Substitutions in a minibinder against a NinB family protein

The target was a NinB family protein from Pseudomonadota, or possibly one domain of it. Its binding site spanned two helical segments and an adjoining loop, mixing charged and nonpolar side chains.

Target sequence: MTRRTFFLAHEQARRNVADFAQKAPDGWMVVFSEPRKKRAQEEKYHAMIAEIASQVEHIGRKWDADDMKRLLVDEFADEMRLAGTPLHHDGRVTVSFDGRRTVQLGIQTAEFYVKEAAQFIEFLYAFGAARDVVFSE

The starting design was an 82-residue minibinder: SATQLRNFLALREMEKMLRHFIEISPAAGFSDELVRQLRETLREVEEEQKEEDLASPEAIREVERILRKFQKVRRKVLRAMQ

Binder helix 1 lay against the target segments E75 to A83 and Q119 to R131, while helix 3 met the end of the second segment and the loop residue D132. All structures and binding effects described here came from prediction rather than measurement. Each variant was made from the best design so far, called the parent, and compared with it.

The first substitution was E13Q. Binder E13 touched target F127 and formed a salt bridge with R131, but also lay near the acidic E75 and E79. The change was predicted to be highly advantageous, and this variant became the parent. Q13 kept the F127 contact and hydrogen-bonded to target E75 and R131, so the neutral amide probably relieved repulsion while engaging neighbours of both charges. Binder R6 also gained contact with target A126, and binder Q71 a hydrogen bond to the target A130 backbone.

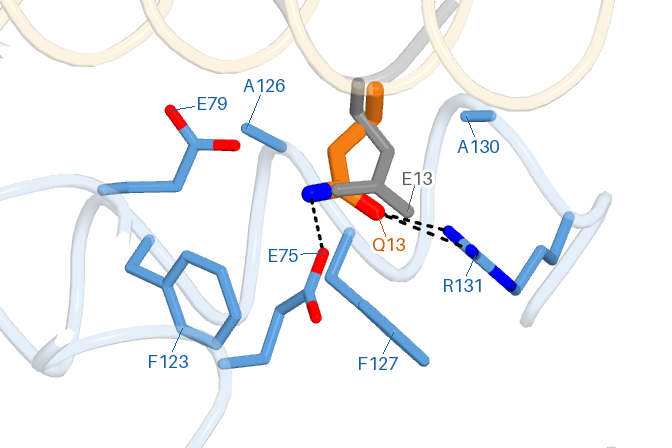
E13Q near target E75, E79, F127 and R131, with the old side chain gray, the new one orange and target residues blue. Only one of the repeated predictions is pictured each time, with dashes for its possible hydrogen bonds; the text follows the consensus of the predictions, so the two can differ.

A2V enlarged a helix 1 alanine that rested against target E122. Predicted affinity was much lower. No reliable binding arrangement emerged, leaving no contacts to explain the loss, although valine's branch next to the backbone may have suited the helix poorly.

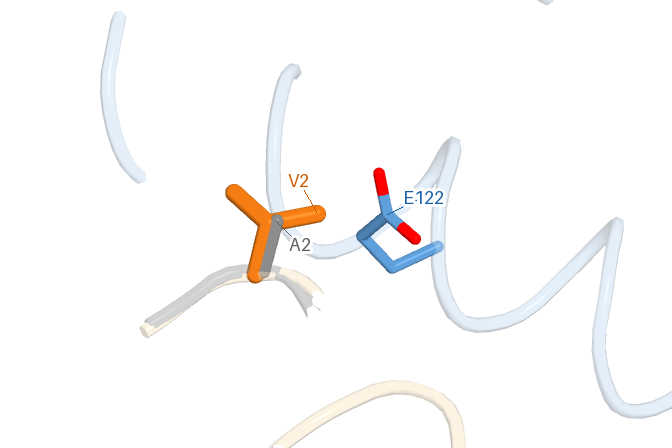
A2V overlaid on the parent's pose, beside target E122.

A2L was paired with L5I, at a binder leucine that touched target Q119 and E122. Together they were predicted to be harmful. L2 reached target A118 as well as E122, but I5 kept only Q119, and binder R6 lost target A126. The lost packing may have outweighed the gain, though neither substitution was tested alone.

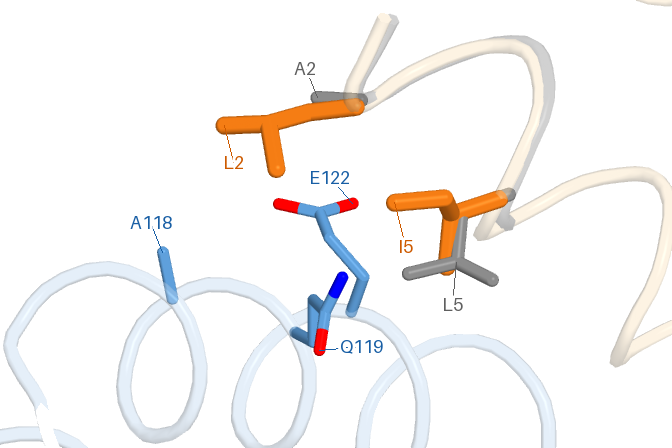
A2L and L5I with target A118, Q119 and E122.

In helix 3, Q71N and R74K shortened two side chains. Binder Q71 had hydrogen-bonded to the backbone of target A129 and A130 and touched D132, while binder R74 lay against target R131. The pair was predicted to be severely damaging. The binder could not be placed with confidence, perhaps because one or both positions needed the original reach.

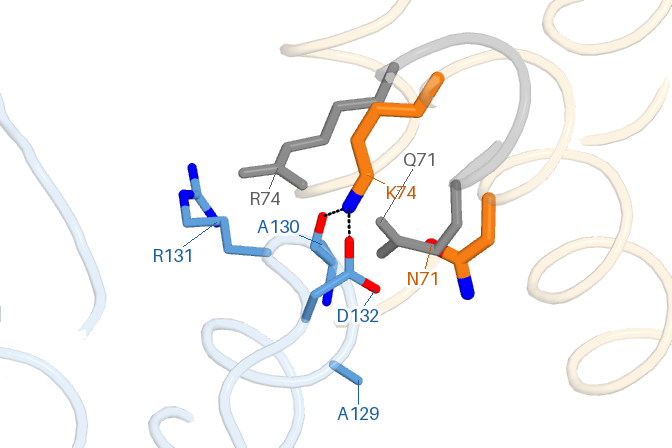
Q71N and R74K beside target A129 to D132.

Q71D altered the same glutamine, this time with R75N, at an arginine that formed a salt bridge with target D132. Predicted affinity was far lower. D71 only grazed target A129, N75 had no lasting partner, and binder R6 lost target A126. Removing a positive charge and adding a negative one near an aspartate probably compounded the loss of hydrogen bonds.

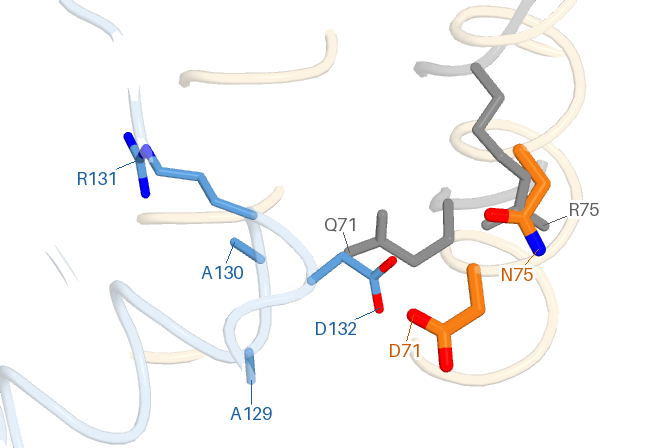
Q71D and R75N beside target A129 to D132.

The next variant combined Q13E, reversing the amide that bridged target E75 and R131, with L67Q, at a helix 3 leucine touching target A129. This was predicted to be very harmful, and the modelled complex was uncertain. Renewed repulsion may have contributed, but this variant could not separate the two effects.

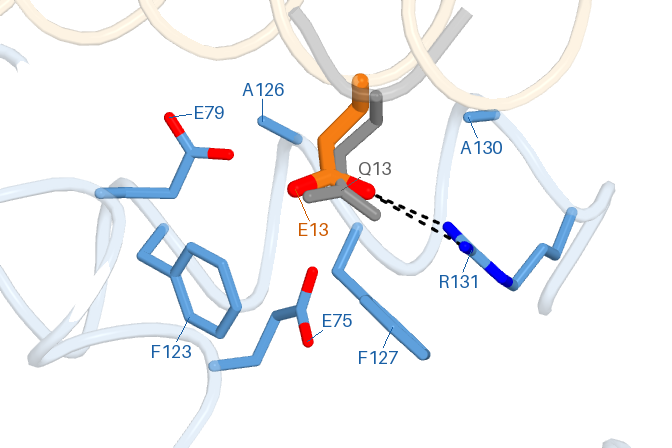
Q13E among target E75, E79, F127 and R131.

L67Q was then made alone, changing just the side chain against target A129. It was predicted to be strongly damaging even with Q13 intact. No dependable pose was found, suggesting that a polar amide was a poor replacement for leucine against the alanine's methyl group.

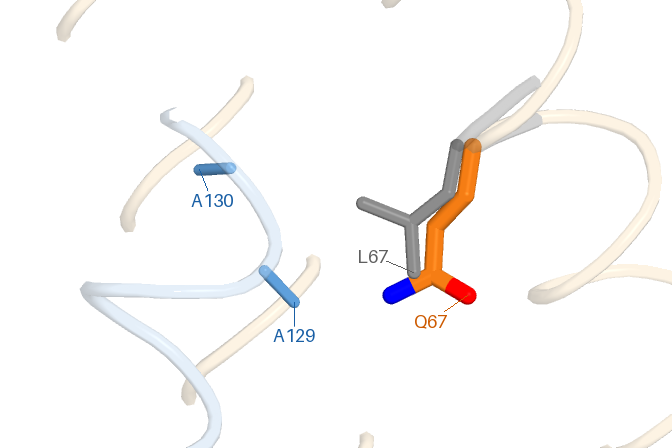
L67Q near target A129 and A130.

R6K replaced a helix 1 arginine that lay across target E122, Y125 and A126 and formed a salt bridge with E122. Despite the conserved charge, predicted affinity was much lower. The binder's placement became uncertain, possibly because lysine lacked arginine's flat guanidinium group and its several hydrogen-bond donors.

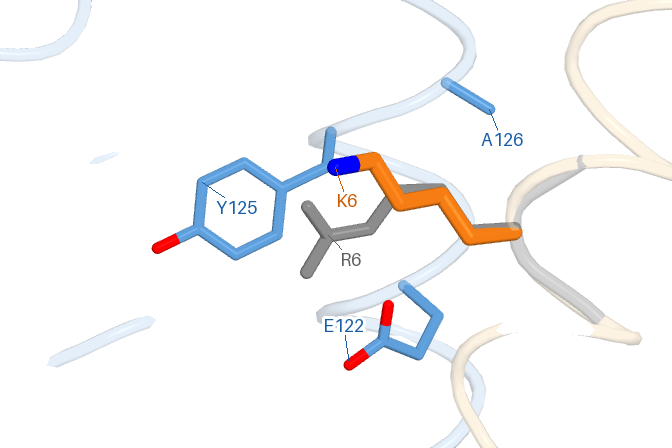
R6K overlaid on the parent's pose, with target E122, Y125 and A126.

R74I put a branched hydrocarbon where the binder's arginine had met target R131. The substitution was predicted to be highly damaging and gave no trustworthy complex. Isoleucine may have lacked the reach or the polar tip suited to a position near target D132.

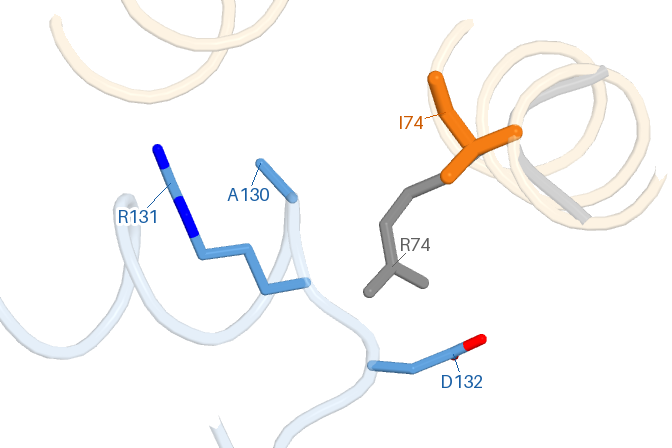
R74I overlaid on the parent's pose, with target A130, R131 and D132.

R12A and Q13N came together in helix 1. Binder R12 had formed a salt bridge with target E79, and Q13 had bonded to target E75 and R131. Predicted affinity was far lower for the pair, with no well-defined pose. Loss of the charge pair, a shorter amide, or both could have been responsible.

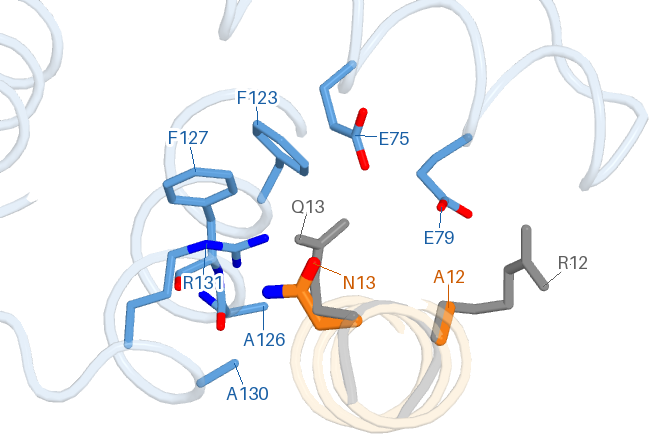
R12A and Q13N overlaid on the parent's pose, with target E75, E79, F127 and R131.

V77A trimmed a helix 3 residue with no consistent target contact. It was predicted to be tolerated, with essentially no change, and was not carried forward. A77 likewise made no stable contact, which probably explained the neutrality, although binder R74 gained a hydrogen bond to the target R131 backbone.

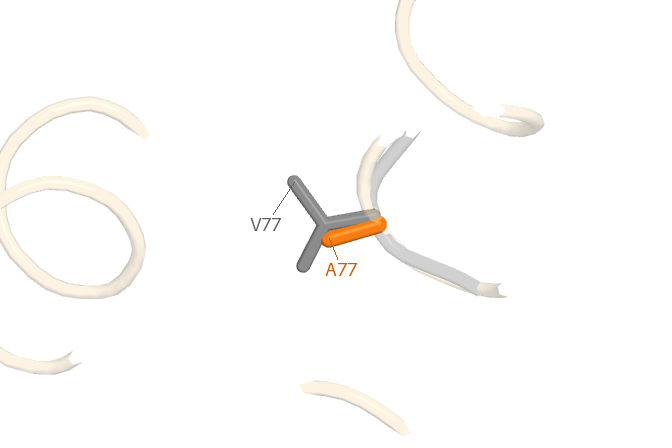
V77A, with no target residue close enough to draw.

R74M offered a flexible, unbranched replacement for the arginine against target R131. It was predicted to be very harmful, and the binding mode was unresolved. Since isoleucine had fared similarly, nonpolar packing alone seemed insufficient here.

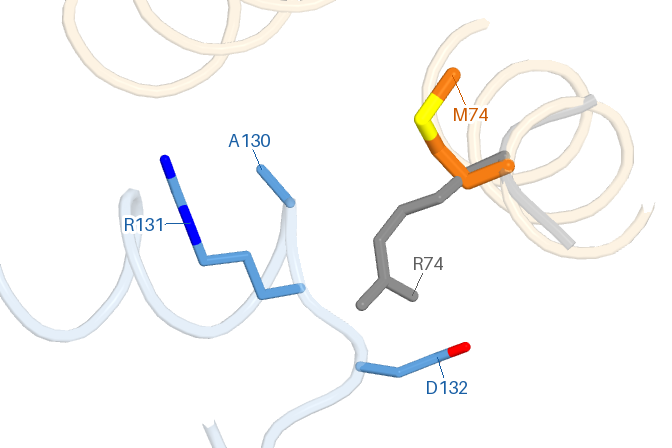
R74M overlaid on the parent's pose, with target A130, R131 and D132.

R6W and L67M replaced the arginine paired with target E122 and the leucine against target A129. Predicted affinity was much lower. W6 covered target Y125, A126 and A129 but left E122, while M67 touched target A129 and A130. Binder A10 and Q71 lost packing against target A126 and D132, respectively. The missing salt bridge was a plausible cause, though M67 could not be cleared.

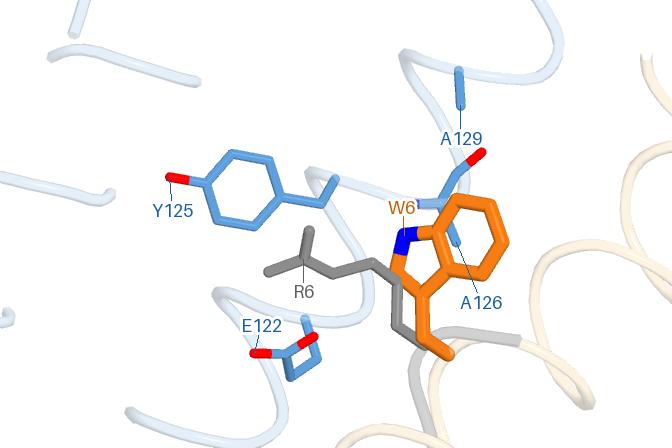
R6W with target E122, Y125, A126 and A129.

L9F and A10L enlarged adjacent helix 1 residues, of which L9 had touched target E79 and F123, and A10 target A126. The combination was predicted to be helpful and became the parent, retaining E13Q. F9 added contacts with target F76, M80 and E122, and L10 extended to target A130. Binder Q71 exchanged its hydrogen bond to target A130 for one to D132, and binder R6 lost target A126. Fuller coverage of the nonpolar surface between the target helices probably helped, but the credit could not be divided.

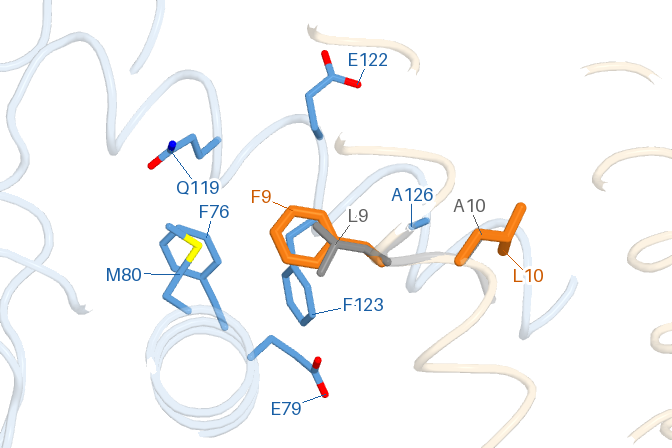
L9F and A10L with target F76, E79, M80, F123 and A126.

F9Q and R12K changed that phenylalanine and the binder arginine that now touched target L82 as well as pairing with E79. The variant was predicted to be severely damaging to binding and yielded no convincing pose. An amide may have been unsuited to the patch around target F76 and F123, and lysine may have added to the loss.

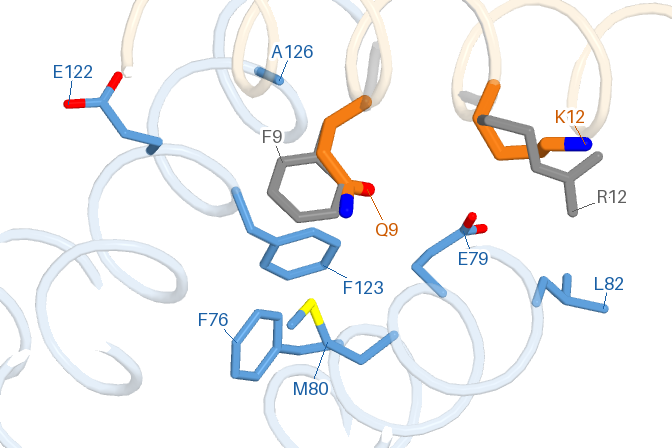
F9Q and R12K with target F76, E79, M80, L82 and F123.

F9M alone replaced the ring that contacted target F76, E79, M80, E122 and F123. Predicted affinity was lower. M9 kept only F76 and F123, and binder Q71 and R74 traded their bonds to target D132 for backbone hydrogen bonds. A broad ring apparently filled this patch better than a slender chain.

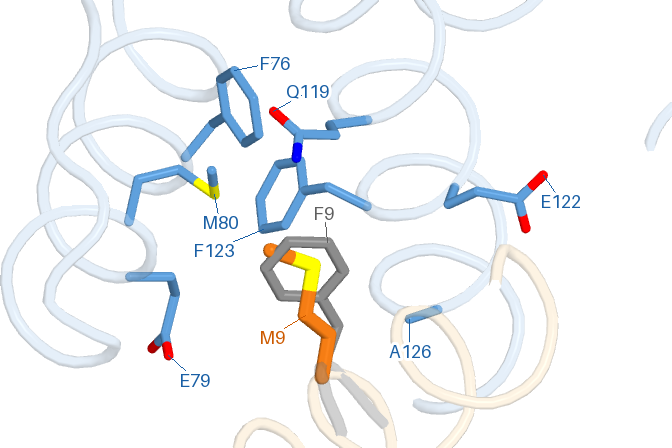
F9M with target F76, E79, M80, E122 and F123.

R6S and R75Y replaced the binder arginines paired with target E122 and D132, respectively. They were predicted to be very harmful together. S6 scarcely reached target E122 and A126. Y75 hydrogen-bonded to target D132, but binder Q71 and R74 lost their bonds to it. Weaker charge pairing at both acidic sites was a likely explanation.

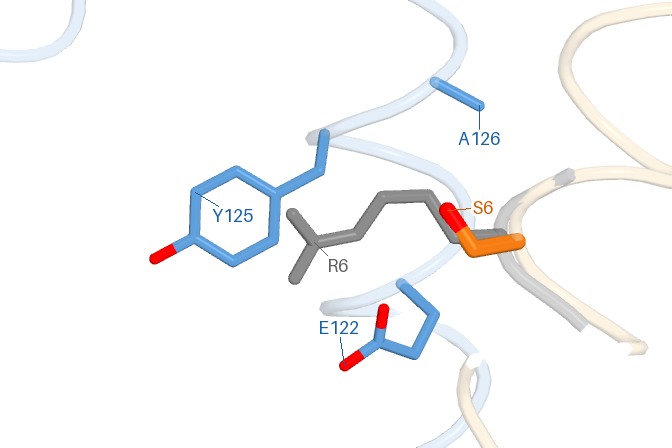
R6S with target E122, Y125 and A126.

A2K put a lysine in place of the alanine against target E122. It was predicted to be harmless but no better, so the parent was kept. K2 touched E122 without forming a salt bridge, and binder Q71 gained packing against target D132. Room for lysine suggested that valine's difficulty had been shape rather than size.

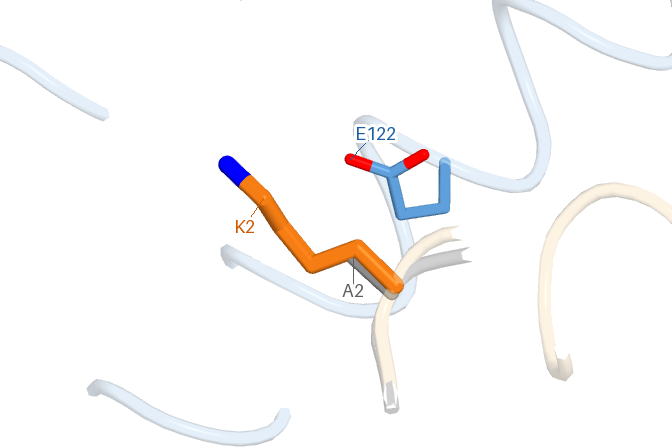
A2K beside target E122.

The best design overall carried E13Q, L9F and A10L, with a confidently modelled interface and much higher predicted affinity than the start: SATQLRNFFLLRQMEKMLRHFIEISPAAGFSDELVRQLRETLREVEEEQKEEDLASPEAIREVERILRKFQKVRRKVLRAMQ

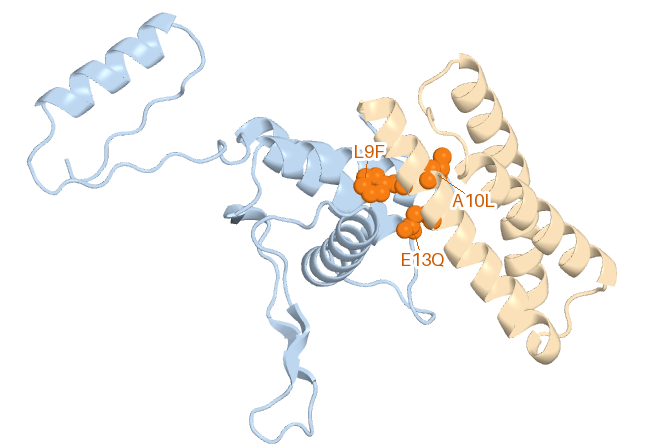
The final complex, with the target pale blue, the binder pale orange and side chains that differ from the start as orange spheres.

Against this target, the predictions favored a well-filled nonpolar centre: an aromatic ring at binder position 9 against target F76, M80 and F123, accompanied by leucine at 10, with binder L67 and F70 covering target A129 and A130. At binder position 13 they favored neutral glutamine, able to bond to both target E75 and R131.

Around that centre, they favored long polar side chains, with binder R6 paired to target E122, binder R12 and K16 facing target E79, and binder Q71, R74 and R75 holding the target stretch from A129 to D132. Binder positions 2 and 77 allowed some latitude. The predictions argued against acidic residues near the target's carboxylates, polar amides on its nonpolar patches, valine at position 2, and replacing the interface arginines, even with lysine at position 6.